The starting design was a nanobody modelled against a helical face of a sigma-70 family RNA polymerase sigma factor from Planctomycetota. All three of its CDR loops touched the target, with some help from the framework.

The target sequence: MREDVLEHFVRELTGHQNRLYGYIYSLVGDHDRAADVLQETNLALWRRAAEYDPARPFLPWAFGVARMQVLAHLRDRRRDRLLLDAELAELLAEDVQRESAKLDRIQAALRECLGKLSEANRELVERRYFRSEPLEQIAQRAGRTLSAIKVALLRVRRQLGECVQRRLSADA

The starting nanobody: QVQLVETGGGLVQPGGSLRLSCTASGFTFYRYIMTWYRQAPGKQRELVAVIGNIGGSTNYTDSVRGRFTISRDNTKNMVYLQMNSLKPEDTAVYYCNVLGSNSWGQGTQVTVSS

Predicted starting complex, target first:
């Protein structure tokens, strides 16, 4: 792998730790699990640095790897329990199904909460988190200051977090 | 529990050198990507250097590239930051951490003063 590609990969990885954490947390809903999965995600991305295409957005690719690590985390817990005892394995299969349904609920809640955003805020989230556009570029296209875009993103993230948490609590 | 202890800071003249050390305990050190950050008074903490979990792959912020070298010794659970050609702008509290953690130690003060 060329040195300049590795340097670009490392900048992207180190610069997006908060977003990777937030994405993983939205899937697992638990700080300790999210921290553990983040570390496994960092290692998985590091080992795949040669697969990184600097012409493509980093975050969509990194989110894909993170999701695989979330699923692997759940699979490993099931495997550990399933290998211990046949009757325990049947109970754990039901438990894994409930945790998979929890992940589906978090994803569904996030999709619903995204749908409640104003068009301006939805576009902002899409450009920043889905398309991975730099904040300066987003600010220039919107005709707003960089500081204004940063404030808007903080507010939208708080709104999304509160919305998702409210939906998950209502389903309890 | 993760513990990280930074040492090796001090007062140095511009153009001087320092070597920072970080002792890690309470976790499986060789499975973690390690970083050095620094925070100058009144400024946000910023990344200085990063090193892969088994060494070999490193990166630096532009302002220190060519002057600072991060290294690690997985047999001793140590991370190092060799700082050469120090400038007043390098004055800060330096912290080591695992990549992605928001849990910070005390750090070690580096002061570069003419």

Residues are numbered sequentially along each chain, rather than by an antibody scheme. Nothing was measured in a lab: every structure and every effect described here was computed.

The nanobody's Ile33, Val50 and Ser57 gathered around the target's Trp46, while its Asn53 rested on Leu43 and Tyr32 on Gln39. In CDR3, Leu99 nestled among the target's Leu13, Thr14, Gln17 and Asn42, its backbone hydrogen-bonded to Gln39. The binder's Arg31 and Arg65 formed salt bridges with Glu40 and Glu7, respectively. Each mutant was built on, and compared with, the current lead, initially this design.

Changing isoleucine 33 to phenylalanine and glycine 100 to aspartate was predicted to be strongly deleterious. The mutant could not be placed reliably on the target. Ile33 had lain against the target's Asn42, Leu43 and Trp46, and Gly100 had skimmed Gln17, so either larger side chain may have crowded the interface.

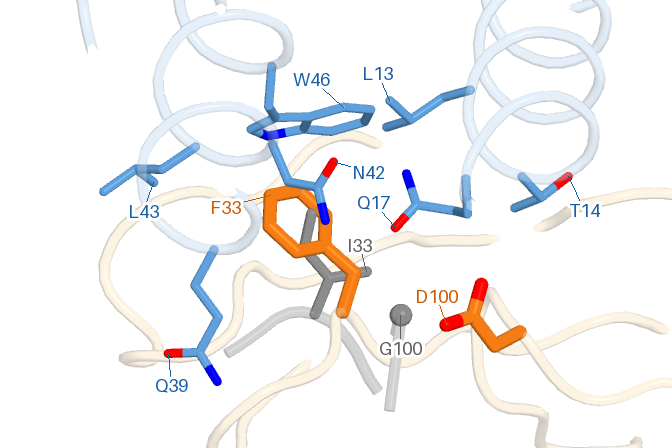
Isoleucine 33 to phenylalanine and glycine 100 to aspartate near the target's Trp46 and Gln17, with old side chains gray, new ones orange and target residues blue. Each close-up shows one of several predicted models, with close polar atoms joined by dashes; the text goes by what most predictions agree on, which may be fewer bonds.

Valine 50 to proline with serine 57 to glycine was predicted to be neutral. In CDR2, Pro50 kept the contact with the target's Trp46 and added Val10 and Thr14, while Gly57 only brushed the surface. Gain and loss may have cancelled, and the lead stayed unchanged.

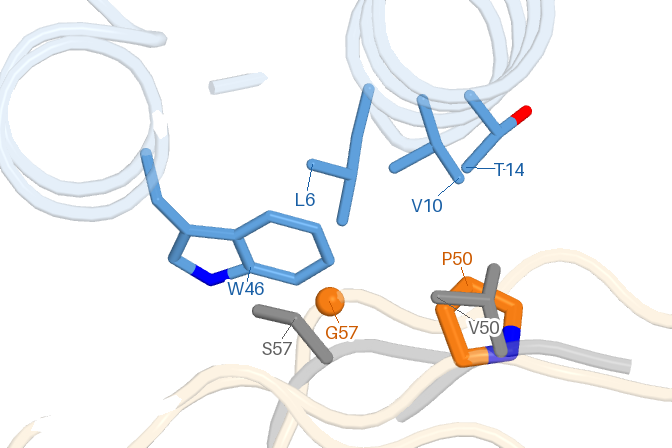
Valine 50 to proline and serine 57 to glycine, with the target's Val10, Thr14 and Trp46.

Tyrosine 32 to arginine with serine 57 to lysine gave a better predicted binder, which became the current lead. Arg32 lay against the target's Gln39, as tyrosine had. Lys57 reached Leu6 as well as Trp46, a plausible benefit of its long hydrocarbon stem, though neither substitution was tested alone. The binder's Leu99 also gained a backbone hydrogen bond to Asn42, while its Arg31 came near the like-charged Arg47.

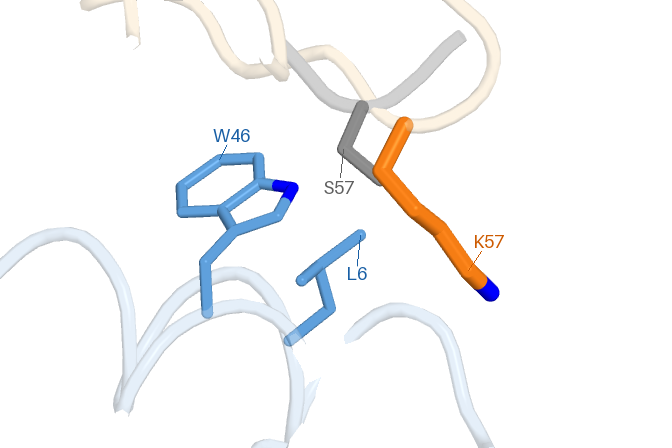
Serine 57 to lysine, with the target's Leu6 and Trp46.

Isoleucine 54 to aspartate was predicted to be beneficial and was carried forward. Neither side chain at this CDR2 position touched the target consistently, so the contacts did not explain the gain.

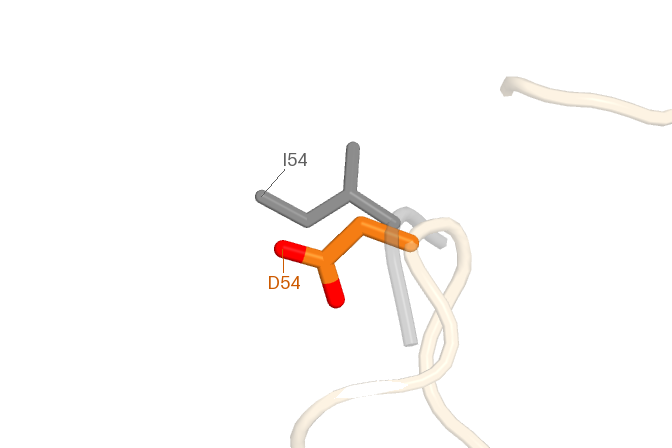
Isoleucine 54 to aspartate, with no target residue close enough to draw.

Combining isoleucine 33 to glycine, valine 50 to threonine, threonine 58 to arginine and asparagine 59 to glutamine made a far poorer predicted binder. No dependable pose emerged. Ile33 and Val50 had both pressed on the target's Trp46, and removing one side chain while making the other polar probably weakened that patch.

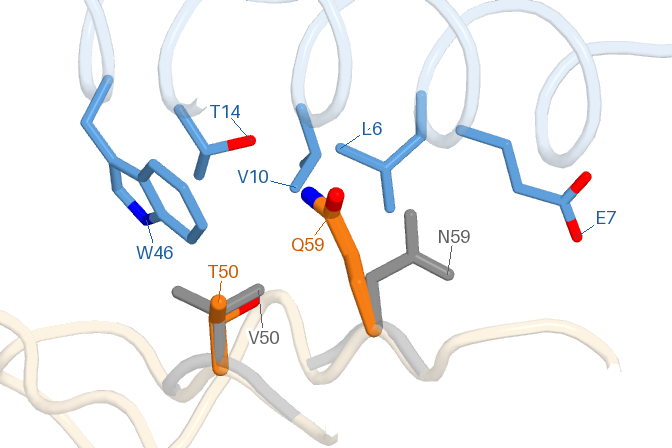
Asparagine 59 to glutamine and valine 50 to threonine, laid onto the earlier pose near the target's Glu7, Val10 and Trp46.

Tyrosine 30 to serine, glycine 56 to serine, threonine 58 to glutamate and asparagine 59 to threonine were together predicted to be beneficial, and this mutant became the current lead. Thr59 kept asparagine's contacts with the target's Glu7 and Val10, Ser56 grazed Trp46, and Ser30 and Glu58 made no lasting contact. The binder's Lys57 settled against Leu6 again, but no single substitution could be credited.

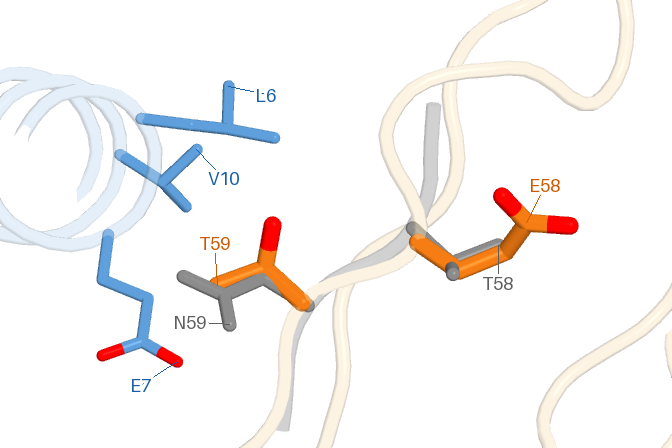
Asparagine 59 to threonine and threonine 58 to glutamate, with the target's Leu6, Glu7 and Val10.

The mutant with arginine 32 to methionine, isoleucine 51 to valine, asparagine 53 to serine and leucine 99 to isoleucine was a much poorer predicted binder. The shorter Ser53 nearly lost touch with the target's Leu43, but the other three kept their partners. The contacts accounted for little of so large a drop.

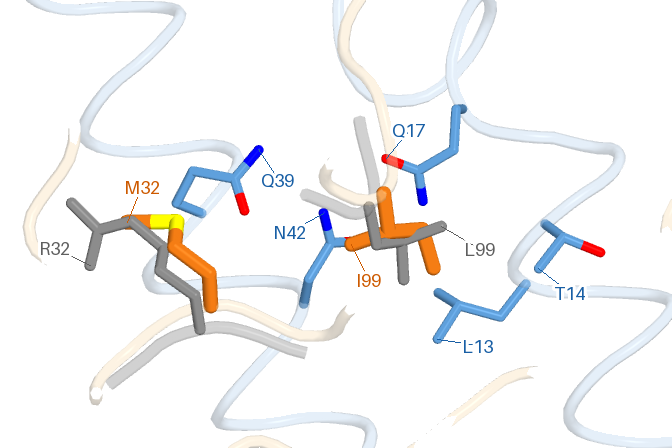
Leucine 99 to isoleucine and arginine 32 to methionine, with the target's Leu13, Gln17 and Gln39.

Valine 50 to isoleucine was predicted to be neutral and was not kept. Both side chains lay against the target's Val10 and Trp46, and the binder's Ile33 picked up Leu43. There seemed to be room for an extra carbon, but no reward for it.

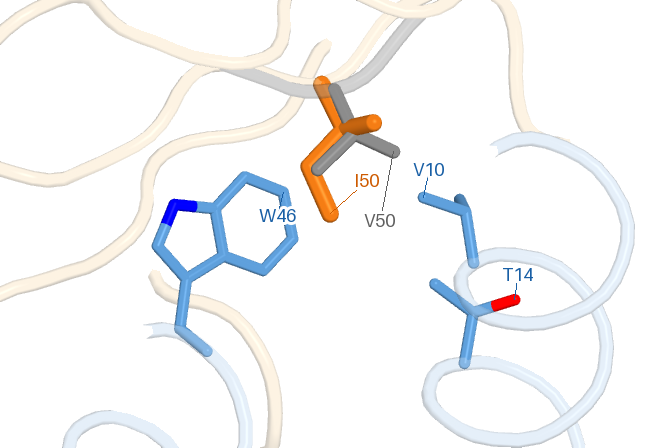
Valine 50 to isoleucine, with the target's Val10, Thr14 and Trp46.

Isoleucine 33 to valine, isoleucine 51 to leucine, threonine 59 to alanine and leucine 99 to proline were jointly predicted to be highly deleterious. The complex had no trustworthy arrangement. Proline would constrain the CDR3 backbone and fill less of Leu99's site, while Val33 and Ala59 would offer less surface to the target's Trp46 and Val10.

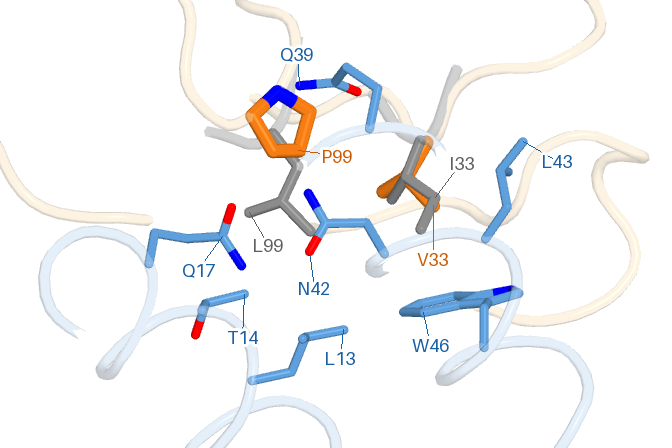
Leucine 99 to proline and isoleucine 33 to valine, laid onto the earlier pose near the target's Leu13, Asn42 and Trp46.

Glycine 52 to proline with glycine 100 to threonine produced a far poorer predicted binder. Gly100's backbone hydrogen bond to the target's Gln17 gave way to Thr100 resting on Leu13, Thr14 and Gln17, while Pro52 only skimmed Leu43 and Trp46. The pose shifted, and the binder's Arg31 traded Glu40 for Asp36. The added bulk may have nudged the nanobody out of place.

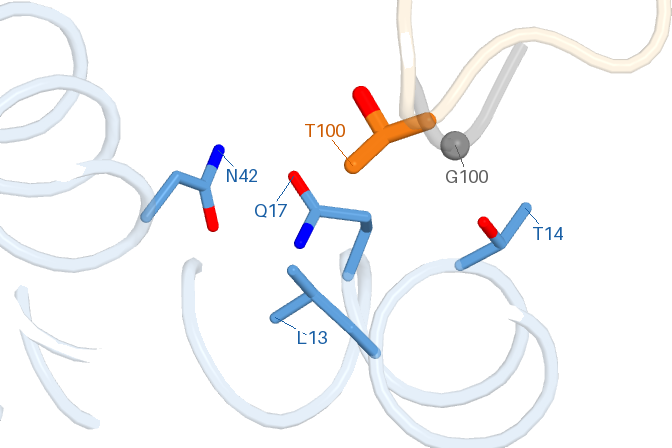
Glycine 100 to threonine, with the old binder laid onto the new pose near the target's Leu13, Thr14 and Gln17.

On its own, glycine 100 to valine was predicted to be strongly deleterious. Valine touched the target's Gln17, but two backbone hydrogen bonds vanished: Gly100 to Gln17 and Leu99 to Gln39. Having no side chain probably let glycine bring the loop close enough to make both.

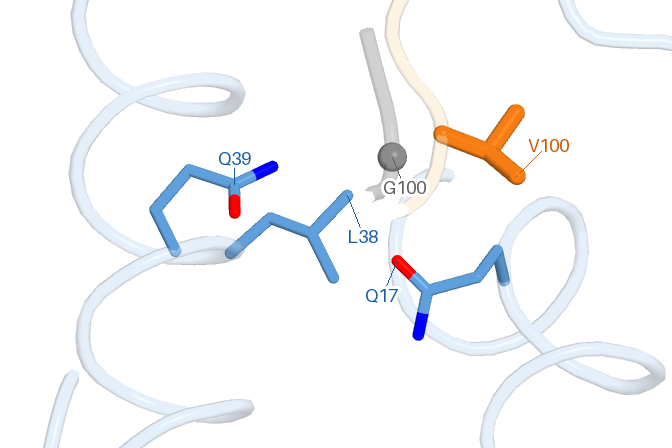
Glycine 100 to valine, with the target's Gln17, Leu38 and Gln39.

A much poorer predicted binder came from isoleucine 33 to valine, serine 56 to arginine, leucine 99 to phenylalanine and glycine 100 to arginine. Its placement was too uncertain to read contacts from. Two bulky residues where CDR3 had hugged the target's Gln17 and Gln39 were a plausible cause.

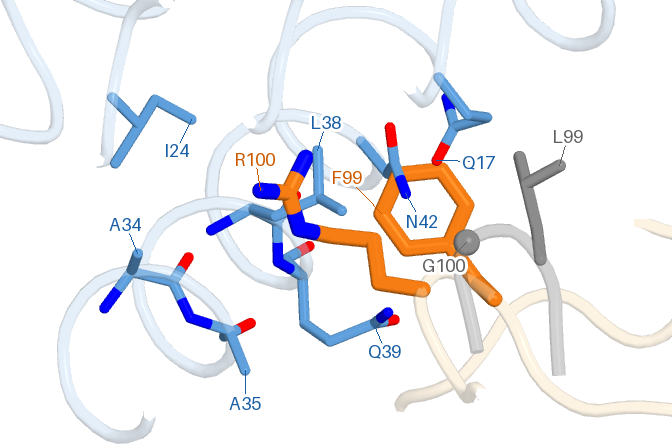
Leucine 99 to phenylalanine and glycine 100 to arginine, laid onto the earlier pose near the target's Gln17, Gln39 and Asn42.

Glycine 52 to phenylalanine with asparagine 53 to leucine was predicted to be severely deleterious. Leu53 stayed on the target's Leu43, and Phe52 reached Val10 and Trp46. However, the binder's Ile33 and Val50 both lost Trp46, suggesting that the new ring displaced existing packing.

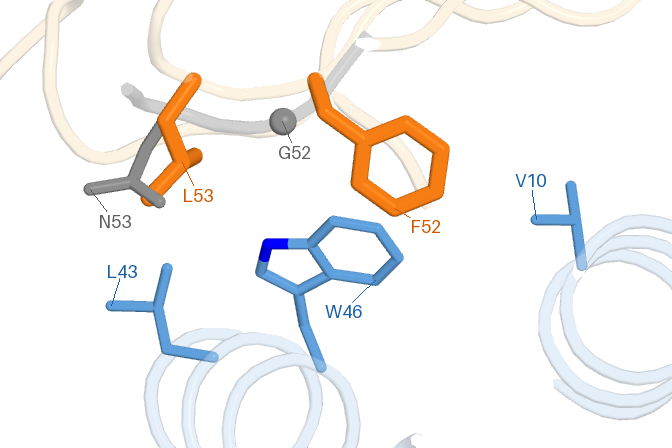
Glycine 52 to phenylalanine and asparagine 53 to leucine, with the target's Val10, Leu43 and Trp46.

Asparagine 53 to tryptophan was a poorer predicted binder. The ring extended asparagine's contact with the target's Leu43 to Trp46 and Arg47. Elsewhere, the target's Arg11 paired with the binder's Asp62 but also neared its Arg65, a possible repulsion. More contact did not mean a better prediction.

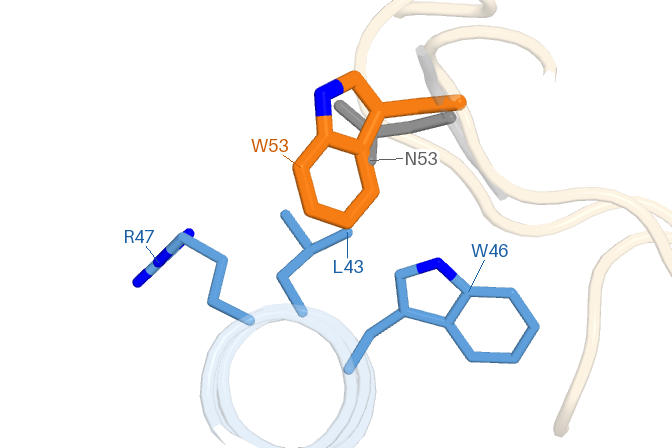
Asparagine 53 to tryptophan, with the target's Leu43, Trp46 and Arg47.

Together, arginine 31 to histidine, arginine 32 to leucine, isoleucine 33 to methionine and glycine 52 to phenylalanine were predicted to be highly deleterious. His31 lost the salt bridge to the target's Glu40, Leu32 hardly reached Gln39, and Met33 exchanged Trp46 for Leu13. Phe52 covered Leu6, Val10 and Trp46, apparently without making up for the weakened CDR1 contacts.

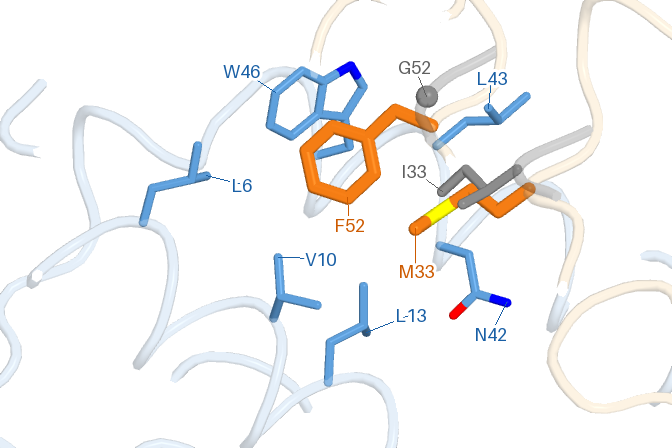
Isoleucine 33 to methionine and glycine 52 to phenylalanine, with the target's Val10, Leu13 and Trp46.

Arginine 32 to tyrosine, lysine 57 to serine, threonine 59 to asparagine and asparagine 102 to aspartate made a far poorer predicted binder. The first three restored starting residues. Ser57 hydrogen-bonded to the target's Trp46 but gave up lysine's packing across Leu6, Trp46 and Ala49, and the binder's Arg31 left Leu43. Those losses may have outweighed a new salt bridge from Asp102 to the target's Arg128.

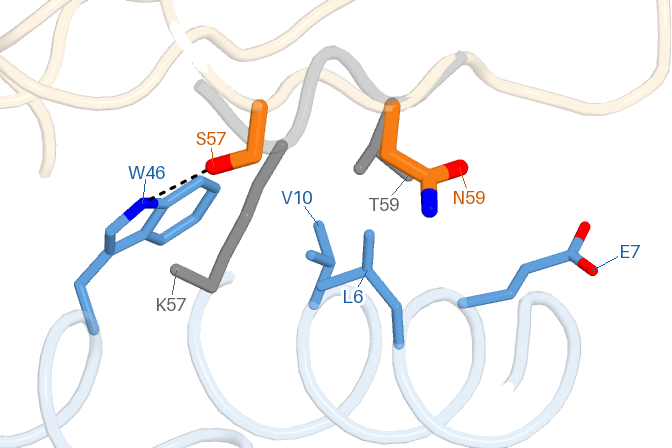
Threonine 59 to asparagine and lysine 57 to serine, with the old binder laid onto the new pose near the target's Leu6, Val10 and Trp46.

Arginine 31 to tyrosine was predicted to be deleterious. Arginine had paired its charge with the target's Glu40 while leaning on Leu43. Uncharged tyrosine lost the salt bridge and only grazed the leucine, which probably explained the decline.

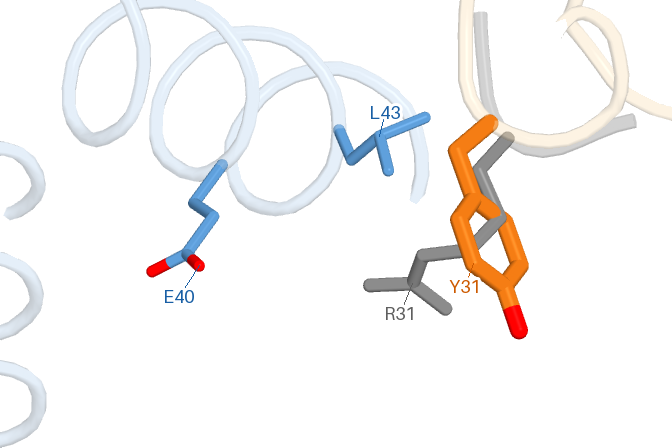
Arginine 31 to tyrosine, with the target's Glu40 and Leu43.

Leucine 99 to histidine gave a much poorer predicted binder. Histidine still touched the target's Leu13 and Gln17, and added hydrogen bonds to Thr14 and, through its backbone, Asn42. But the binder's Gly100 lost its bond to Gln17, and a flat, polar ring probably suited this partly hydrophobic site less well than leucine.

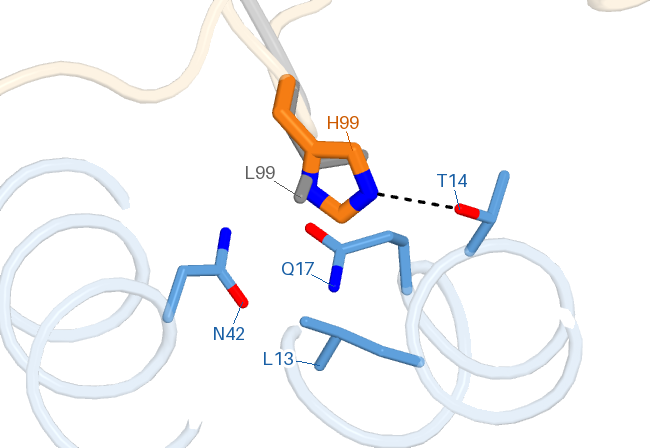
Leucine 99 to histidine, with the target's Leu13, Thr14, Gln17 and Asn42.

The best design overall was a far better predicted binder than the start, with a confidently modelled interface. It carried Ser30, Arg32, Asp54, Ser56, Lys57, Glu58 and Thr59.

Its sequence: QVQLVETGGGLVQPGGSLRLSCTASGFTFSRRIMTWYRQAPGKQRELVAVIGNDGSKETYTDSVRGRFTISRDNTKNMVYLQMNSLKPEDTAVYYCNVLGSNSWGQGTQVTVSS

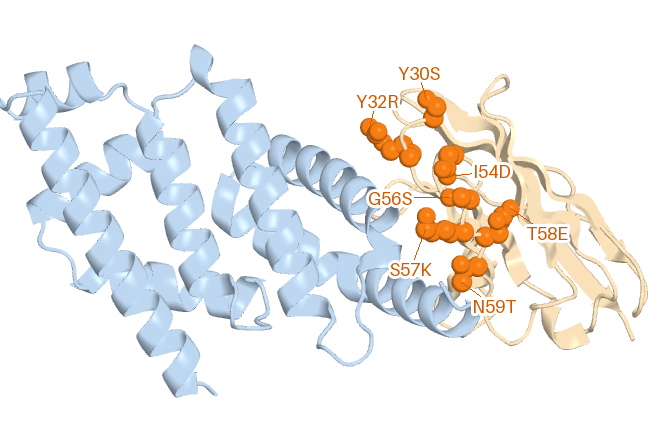
The final complex, with the target pale blue, the binder pale orange and side chains that differ from the start as orange spheres.

Against this target, the predictions favored leucine at binder position 99, beside the target's Leu13 and Thr14, followed by glycine at 100, with backbone hydrogen bonds to Gln39 and Gln17. They also favored arginine at 31 facing Glu40 and a modest side chain such as asparagine at 53 on Leu43. Single substitutions supported each of these preferences.

Around the target's Trp46, the favored arrangement was isoleucine at 33, valine or isoleucine at 50, glycine at 52 and a long lysine at 57, though the evidence for 33, 52 and 57 came only from combined substitutions. Arg32 on Gln39, Thr59 on Val10, and the framework's Leu47 on Thr14 and Arg65 on Glu7 completed the interface, while aspartate was preferred to isoleucine at the non-contacting position 54. The predictions argued against bulk at 52, 53 or 100, a polar ring at 99, and any new contact gained at the expense of the Trp46 packing, the Glu40 salt bridge or the CDR3 backbone bonds.